A binder at this site on a Ramlibacter surface antigen domain-containing protein had to cover oily side chains on helices and neighbouring strands while accommodating the acidic residues, amides and backbone groups among them. Burying nonpolar surface is generally rewarded, whereas burying a polar group without a partner carries a cost.

The binder was a 113-residue nanobody, numbered here sequentially along its chain, as is the target. All structures and changes in binding came from computation, not measurement.

Target sequence: MQPLAWTLLAGLGVACPLAWSQGVRSAQDTPLAMFDDEDIRLMQGAIQQALDSGQRVEWRNDKTRSRGTATPSPAATENCRNLAVENRHKSKVGNMKYQFCKVDGTWKAVS

Starting nanobody: DVQLVESGGGLVQPGGSLRLSCAASESISNIPMIAWYRQGPGEQRELVAVIIPNDLTSYADSVKGRFTISRDNAKNMVYLLMSNLRPEDTAVYYCNRSINSPWGQGTQVTVSS

Predicted complex (target, then binder):
């Protein structure tokens, strides 16, 4: 007298519904996806400052445990700068590379 | 208070291209981030592409080199140009300004022979 059908259902039930409550899974490996509006504004400000000054700029938001750096370097094309961006959210790190060119007084990412 | 409406989905063959549109109800120049997400059958929603001011972009590894996010401030539009589409790109695609904002209806993309 073994309730094997009940045991089987109980075992299978563990795998399904609870995994669906975990939210956006891919965001864990992309710090940018986890940034709130303040993080994005801080990052954008650091990028703008780095492009304008030609100097590395850091930013930090202790509320979200987010931070990053923007490191400019010369580009081959005049009016352009290369920019290395490192973003961190908690223990996750993301690195991105861009080229910005100044168009009508405004830096725009071209790649 | 800004509403984002997705459109442009459809049925496309593998290797094909499709452009999705995200229409904003007001100026997008004041929105710090707009992103495309997708949710495939039985999958969790995943980030696909992000654009922030100065046209800074970021992409999921699975779509890098095939998808391009762009924005047109004059038209209050954000686009996702998808090329070299694969069956695994089949999903409902959403645009949103942050994970805390309400989700729209999305637009279905189906890649099938």
């Amino acid at each position: 007298m073994q309730p094997l059908a009940w045991t089987l259902l109980a075992g299978l039930g563990v795998a399904c519904p609870l995994a669906w409550s975990q939210g956006v899974r891919s965001a864990q490996d992309t710090p940018l996806a986890m940034f709130d509006d303040e993080d994005i504004r801080l990052m954008q400000g650091a990028i703008q400052q780095a492009l304008d000054s030609g100097q590395r700029v850091e930013w930090r938001n202790d509320k979200t445990r987010s931070r990053g750096t923007a490191t400019p370097s010369p580009a081959a094309t005049e009016n352009c700068r290369n920019l290395a961006v490192e973003n961190r959210h908690k223990s996750k790190v993301g690195n991105m590379k861009y080229q910005f060119c100044k168009v009508d007084g405004t830096w725009k990412a071209v790649s | 208070d800004v509403q984002l409406v997705e459109s442009g989905g459809g049925l496309v063959q593998p290797g094909g291209s499709l452009r999705l549109s995200c229409a904003a109800s007001e100026s997008i120049s004041n929105i710090p981030m707009i992103a495309w997400y997708r949710q495939g059958p039985g999958e969790q929603r995943e980030l696909v592409a992000v654009i922030i001011p100065n046209d800074l972009t970021s992409y999921a590894d699975s779509v890098k080199g095939r998808f391009t996010i762009s924005r047109d401030n004059a038209k209050n539009m954000v686009y996702l140009l998808m090329s070299n589409l694969r069956p695994e790109d089949t999903a409902v695609y959403y645009c949103n300004r942050s994970i805390n904002s309400p989700w729209g209806q999305g637009t279905q993309v189906t890649v099938s022979s």

Each candidate carried one or two replacements in the template, meaning the best design up to that point, and was compared with it.

## Candidate 1: P53N/S98L

In the starting template, CDR2 residue P53 rested against target Q44, while S98 in CDR3 had no consistent partner. The predicted outcome of P53N/S98L was a loss in binding. No reliable pose emerged, so contacts could not explain the result or assign it to either replacement. The template stayed as it was.

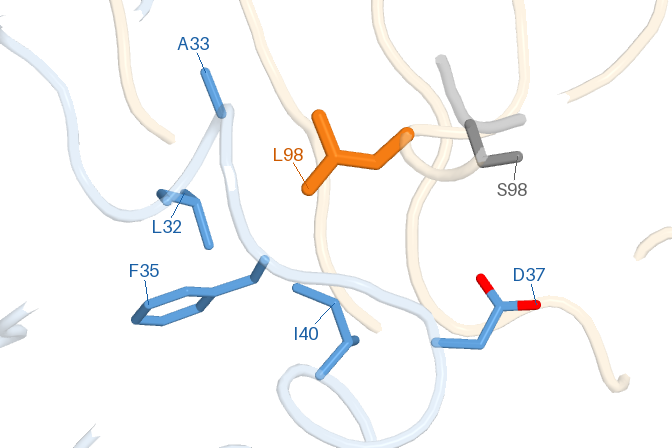
S98L is laid onto the earlier pose, with the old side chain gray, the new one orange, and target L32, A33, F35, D37 and I40 blue. Here and below, any dashes link polar atoms that lie close in one sampled model; the text goes by what most predictions agree on, which may be fewer bonds.

## Candidate 2: S58T

S58T added a methyl group to a CDR2 serine that only grazed target L32, M96 and Y98. Its computed effect on binding was essentially null. The threonine settled against M96 and the pose shifted, but so small an addition apparently bought too little burial to matter, and it was not kept.

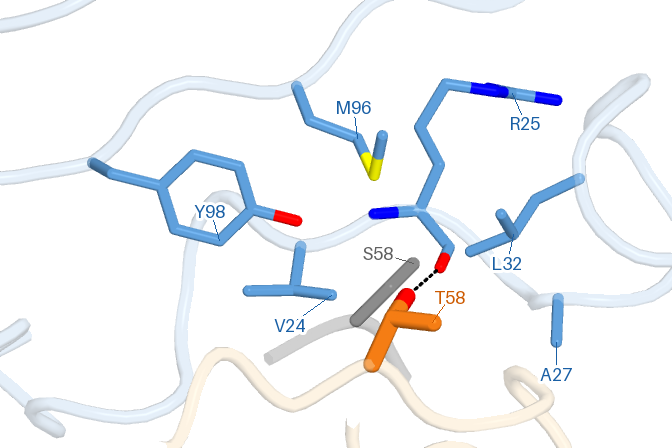
S58T is shown with target L32, M96 and Y98 among the surrounding residues.

## Candidate 3: T57V

The neighbouring T57 made a backbone hydrogen bond to target Y98. With T57V, the modelled complex was about as tight as before. The bond survived a shift in pose, as one might expect of a main-chain interaction when the side chain is exchanged for one of similar shape. Threonine remained in the template.

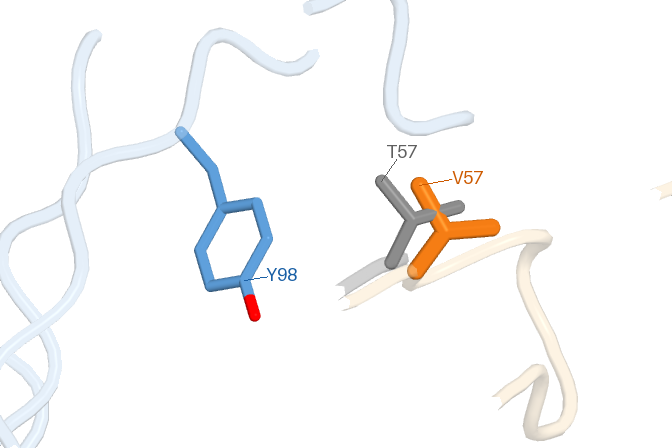
T57V is shown beside target Y98.

## Candidate 4: P53H/N54I

Here P53 lay against target Q44, and N54 hydrogen-bonded to the backbone at target W107 and A109. The P53H/N54I variant was predicted to bind about equally well. In a shifted pose, H53 hydrogen-bonded to target Q44, and binder I54 and I52 leaned on the same glutamine. The bonds at position 54 disappeared, however, as did the contact of binder L56 with target I47. Gains and losses may have cancelled, and the pair was set aside.

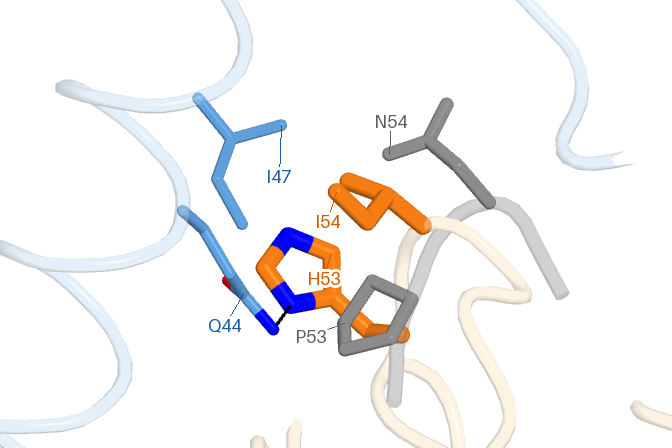
P53H/N54I is shown near target Q44 and I47, with the old binder laid onto the new pose.

## Candidate 5: L56M

L56 in CDR2 sat against a hydrophobic patch formed by target I47, Y98 and F100. After L56M, the modelled interface was plausibly more stable. Methionine touched the same residues, so the contacts alone did not explain the gain; its unbranched, flexible chain may have fitted more comfortably between the helix and the aromatic rings. This became the template.

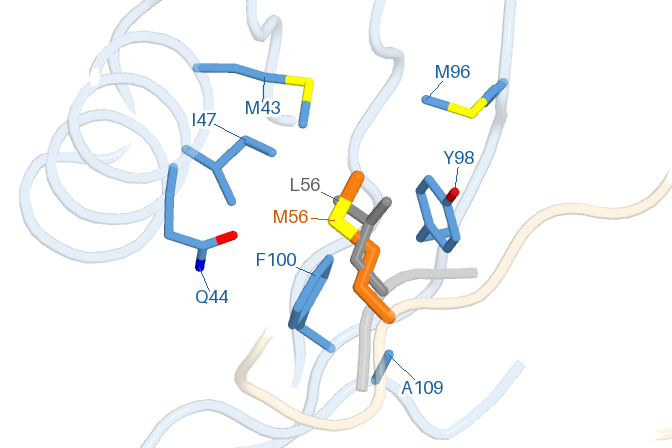
L56M is shown with target I47, Y98, F100 and their neighbours.

## Candidate 6: M33K/S58W

M33 in CDR1 lay against target I40, and S58 still only brushed target L32, M96 and Y98. The predicted outcome of M33K/S58W was a gain. K33 kept the I40 contact and hydrogen-bonded to the backbone of target L32, A33 and F35, while W58 covered target T30, L32 and M96. Binder P32 also reached target D37, and binder I52 met I40.

Lysine presumably offered its amine to a cluster of carbonyl oxygens, and the indole spanned nonpolar surface beyond a serine's reach. This comparison could not divide the credit, and both replacements were carried forward.

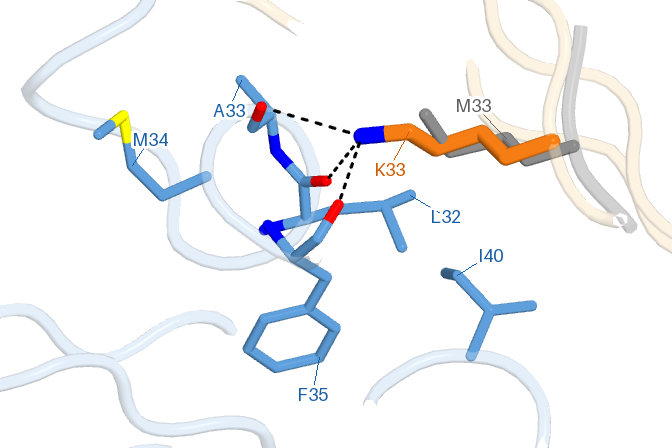
M33K is shown with target L32, A33, M34, F35 and I40.

## Candidate 7: K33Y/I99V

K33Y/I99V altered the lysine bonded to the target backbone and a CDR3 isoleucine that rested on target M34. The computed effect on binding was unfavorable. Y33 touched target I40 without making the backbone bonds, V99 only skimmed target A33, and binder I52 lost I40. The missing hydrogen bonds were a likely cause, though the shorter valine could have contributed. Neither was kept.

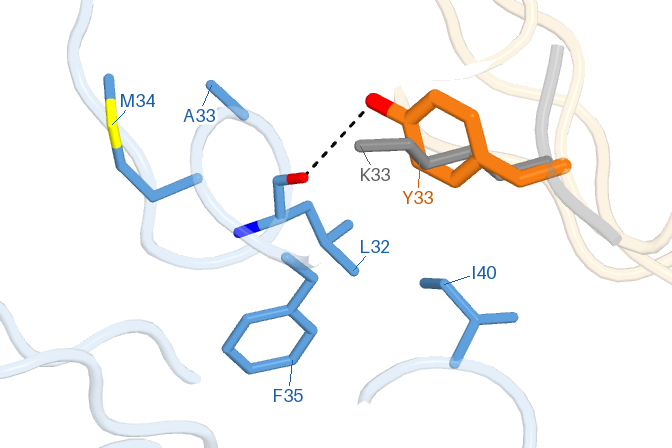
K33Y is shown with target L32, A33, M34, F35 and I40.

## Candidate 8: N54E

N54E put a carboxylate in place of the amide at a position bonded to the backbone of target W107 and A109. The predicted complex was about as tight as the template's. E54 retained the main-chain bond with A109 and lost the bond to W107, suggesting that the latter was worth little. The template kept asparagine.

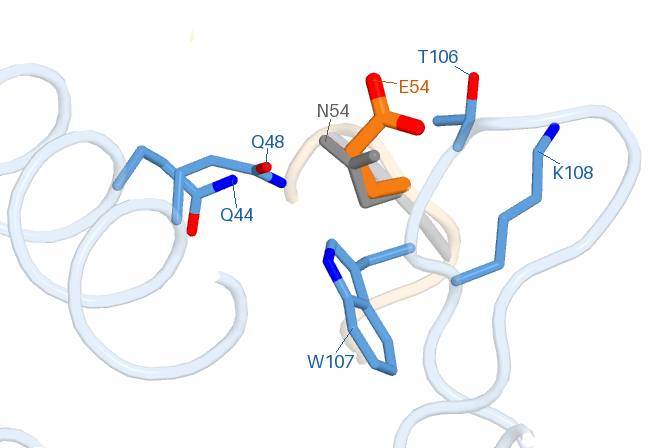
N54E is shown near target Q44, Q48, T106, W107 and K108.

## Candidate 9: V50F/N54L

V50 in CDR2 touched target L32, and N54 held its bonds to target W107 and A109. The V50F/N54L variant probably bound about equally, according to the prediction. F50 reached target L32 and A33, while L54 kept the A109 bond and nestled against target Q44, I47, Q48 and F100.

The pose moved, bringing the framework onto target V24 and R25, but binder K33 and W58 lost their contacts with target L32, and binder I99 left target M34. The added bulk seemed to trade one set of contacts for another, and the template was unchanged.

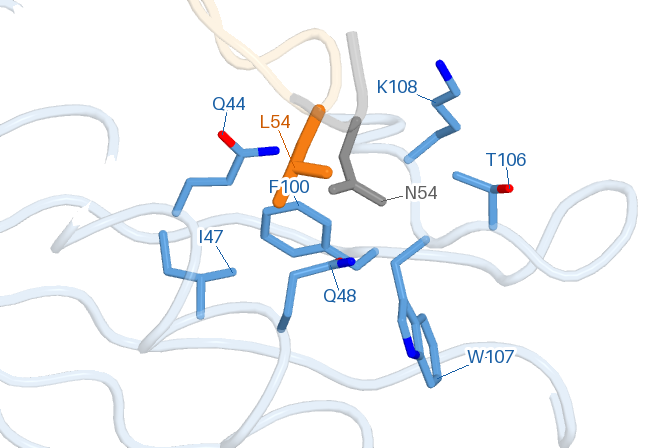
N54L is shown with target Q44, I47, Q48, F100 and nearby residues.

## Candidate 10: D55G/S98R

Both residues replaced in D55G/S98R were marginal, with D55 grazing target K108 and A109, and S98 grazing target F35. The modelled interface afterwards was plausibly more stable. R98 lay against target D36, G55 stayed only lightly in touch with A109, and binder N54 lost its bond to W107. A positive charge beside target D36 and D37 made electrostatic sense, though glycine might also have relaxed the CDR2 turn. Both entered the template, their contributions unresolved.

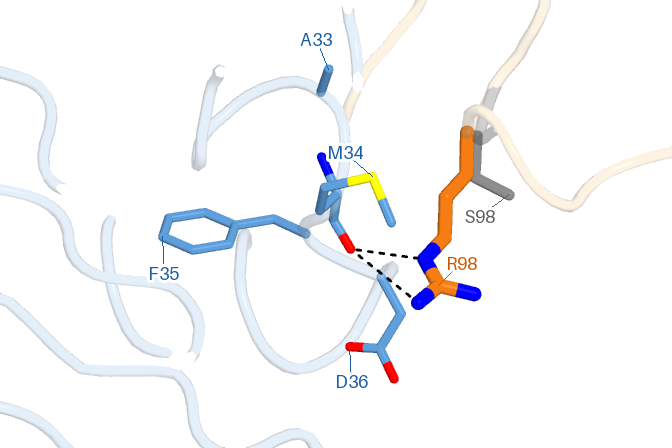
S98R is shown with target A33, M34, F35 and D36.

## Candidate 11: K33M

K33M alone restored the original residue where lysine touched target I40 and bonded to the backbone of target L32, A33 and F35. The predicted outcome was a loss. Methionine contacted L32 and I40 but made none of those bonds. The pose shifted, and framework Y37 and R45 left target A27, while framework L47 left target T30. Since the two side chains are similar in length, this pointed to the amine as the valuable part, and lysine stayed.

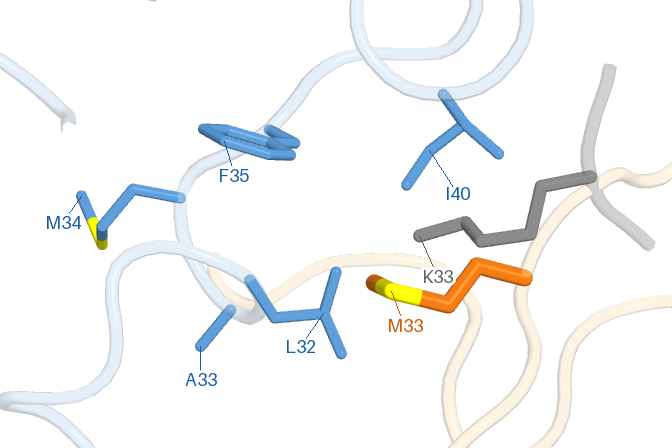
K33M is shown with target L32, A33, M34, F35 and I40.

## Candidate 12: K33F/V50N

K33F/V50N replaced the same backbone-bonded lysine along with the valine resting on target L32. The computed effect on binding was strongly unfavorable. F33 lay against target L32, A33 and I40 without hydrogen bonds, and N50 hardly reached L32. Binder T57 lost its bond to target Y98, and binder L47 and W58 lost target A33 and T30, respectively.

New contacts from binder Q44 and I99 did not compensate. Removing a donor from a polar spot while putting an amide beside a leucine probably mismatched both places, and the pair was dropped.

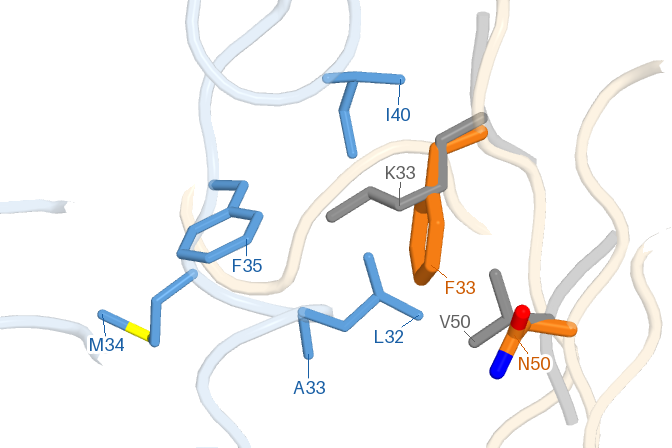
K33F/V50N is shown with target L32, A33, M34, F35 and I40.

## Candidate 13: P32L/R98Y

Binder P32 lay against target D37 and I40, and R98 against target D36. With P32L/R98Y, the predicted complex was no tighter or weaker to speak of. The leucine additionally reached target R41, and the tyrosine hydrogen-bonded to target D37. The framework exchanged target A27 for V24 and R25, and binder W58 lost target L32. A neutral donor may thus have served the acidic patch adequately, although the leucine could have masked a cost. The template stood.

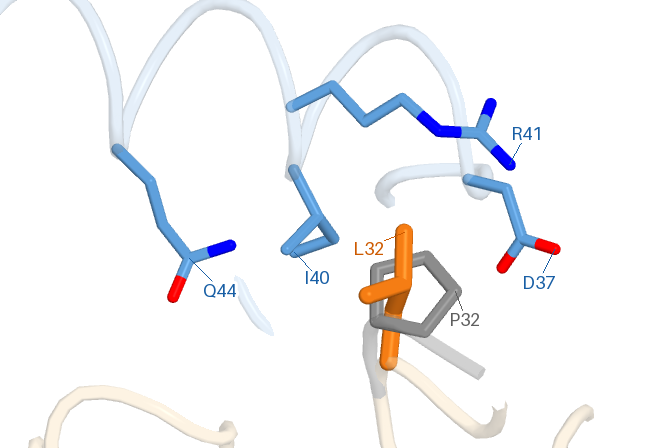
P32L is shown with target D37, I40, R41 and Q44.

## Candidate 14: I52F/P53N

In CDR2, I52 touched target I40 and Q44, while P53 now only brushed Q44. The I52F/P53N variant was predicted to bind better. F52 lay across target L32, I40 and M43, and N53 hydrogen-bonded to target Q44, although binder N54 lost its bond with A109 and W58 left T30.

The ring plausibly filled a hydrophobic hollow while the amide matched its polar rim. P53N had also appeared in the weaker first candidate, so its separate worth remained uncertain. Both joined the template.

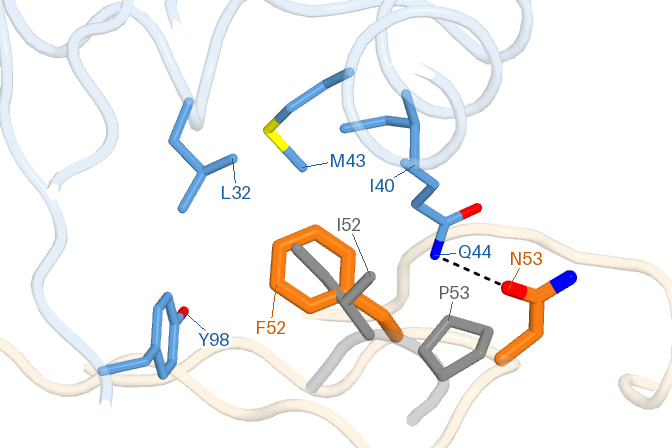
I52F/P53N is shown with target L32, I40, M43, Q44 and Y98.

## Candidate 15: K33I/M56F

K33I/M56F changed the lysine bonded to the target backbone and the methionine lying on target I47, Y98 and F100. The modelled interface was plausibly much less stable. I33 retained only target I40, and F56 lost Y98. Also gone were the bond from binder N53 to target Q44, the contact of binder P32 with I40, and a salt bridge between binder R97 and target D37, despite some new packing elsewhere. A rigid ring at position 56 may have compounded the loss of the amine. Neither was retained.

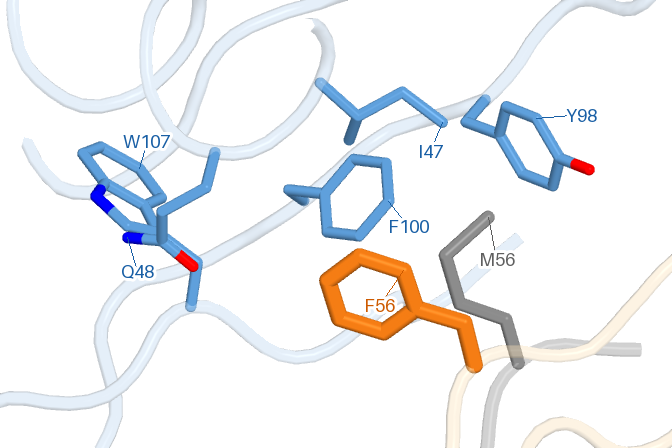
M56F is shown with target I47, Q48, Y98, F100 and W107.

## Candidate 16: I99A/N100D

In CDR3, I99 touched target A27, Q28 and M34, while N100 had no regular partner. The predicted outcome of I99A/N100D was a wash. A99 contacted target A27 and A33 and made a main-chain bond with the latter, while D100 took over M34. Binder R98 lost the salt bridge it had by then formed with target D37, but bonded to the M34 backbone and leaned on target F35. The loop seemed able to redistribute its contacts at little cost, and the template was kept.

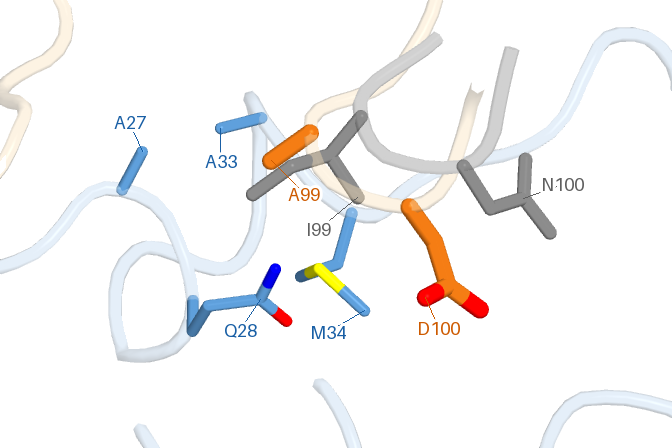
I99A/N100D is shown with target A27, Q28, A33 and M34.

## Candidate 17: P32N/K33L

P32N/K33L replaced adjacent CDR1 residues, the proline against target D37 and I40 and the lysine bonded to the target backbone. Its computed effect was unfavorable. Both new side chains touched only target I40, and binder W58 regained target T30. Losing the proline may have mattered, but the result matched every other removal of the lysine, and the pair was discarded.

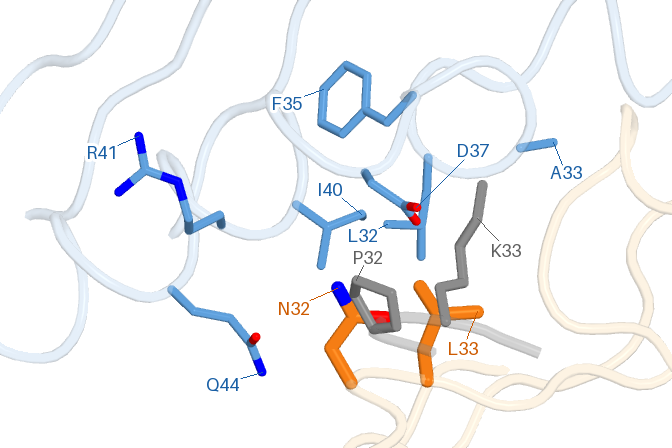
P32N/K33L is shown with target L32, A33, F35, D37, I40, R41 and Q44.

## Candidate 18: P32L/I99V

Binder P32 again started against target D37 and I40, and I99 against target A27, Q28 and M34. With P32L/I99V, the modelled complex was about as tight as before. The leucine added target R41, while the valine touched target A27, A33 and M34 and made a main-chain bond with A33. Both positions appeared tolerant, which made K33Y the likelier cause of the loss in candidate 7. The template was unchanged.

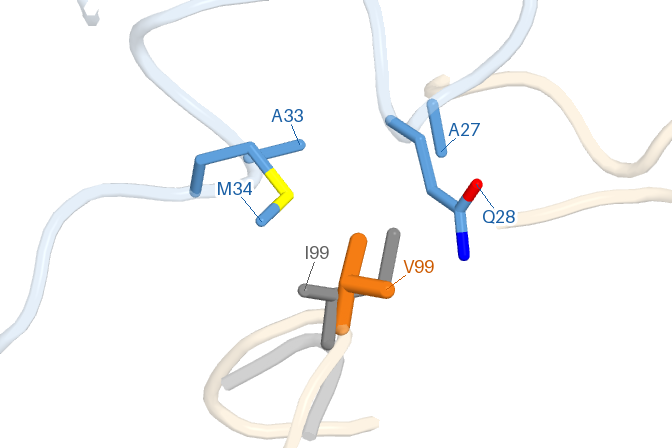
I99V is shown with target A27, Q28, A33 and M34.

## What the target wanted

The best design overall was candidate 14, carrying M33K/I52F/P53N/D55G/L56M/S58W/S98R. It was predicted to bind far better than the starting nanobody, with a confidently modelled interface.

Final nanobody: DVQLVESGGGLVQPGGSLRLSCAASESISNIPKIAWYRQGPGEQRELVAVIFNNGMTWYADSVKGRFTISRDNAKNMVYLLMSNLRPEDTAVYYCNRRINSPWGQGTQVTVSS

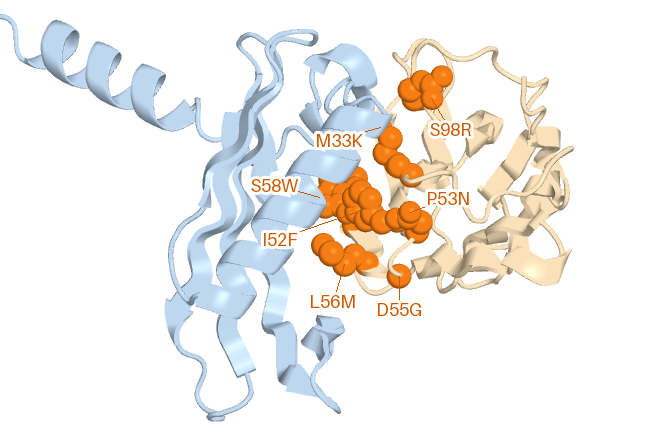
The final complex is shown with the target pale blue, the binder pale orange, and side chains that differ from the start as orange spheres.

The predictions most clearly favored lysine at binder position 33, lying along target I40 and bonding to the backbone of target L32, A33 and F35. Every candidate that put an aliphatic or aromatic residue there fared worse, though only methionine was tested alone against it.

In CDR2 they favored nonpolar cover, with methionine at 56 over target I47, Y98 and F100, phenylalanine at 52 over target L32, I40 and M43, and tryptophan at 58 and valine at 50 around target L32. Polar contacts bordered this core, from binder N53 to target Q44, from the main chain of binder T57 to target Y98, and from binder R97 and R98 to target D37. Framework residues 37 and 44 to 47 covered the target between V24 and A33. Of the retained replacements, only those at 33 and 56 had individual support.

Binder positions 32, 54 and 99 accepted several side chains without a predicted gain, so extra contacts alone were a poor guide. The predictions argued above all against giving up the amine at 33, and more tentatively against an amide at 50 or a rigid ring at 56.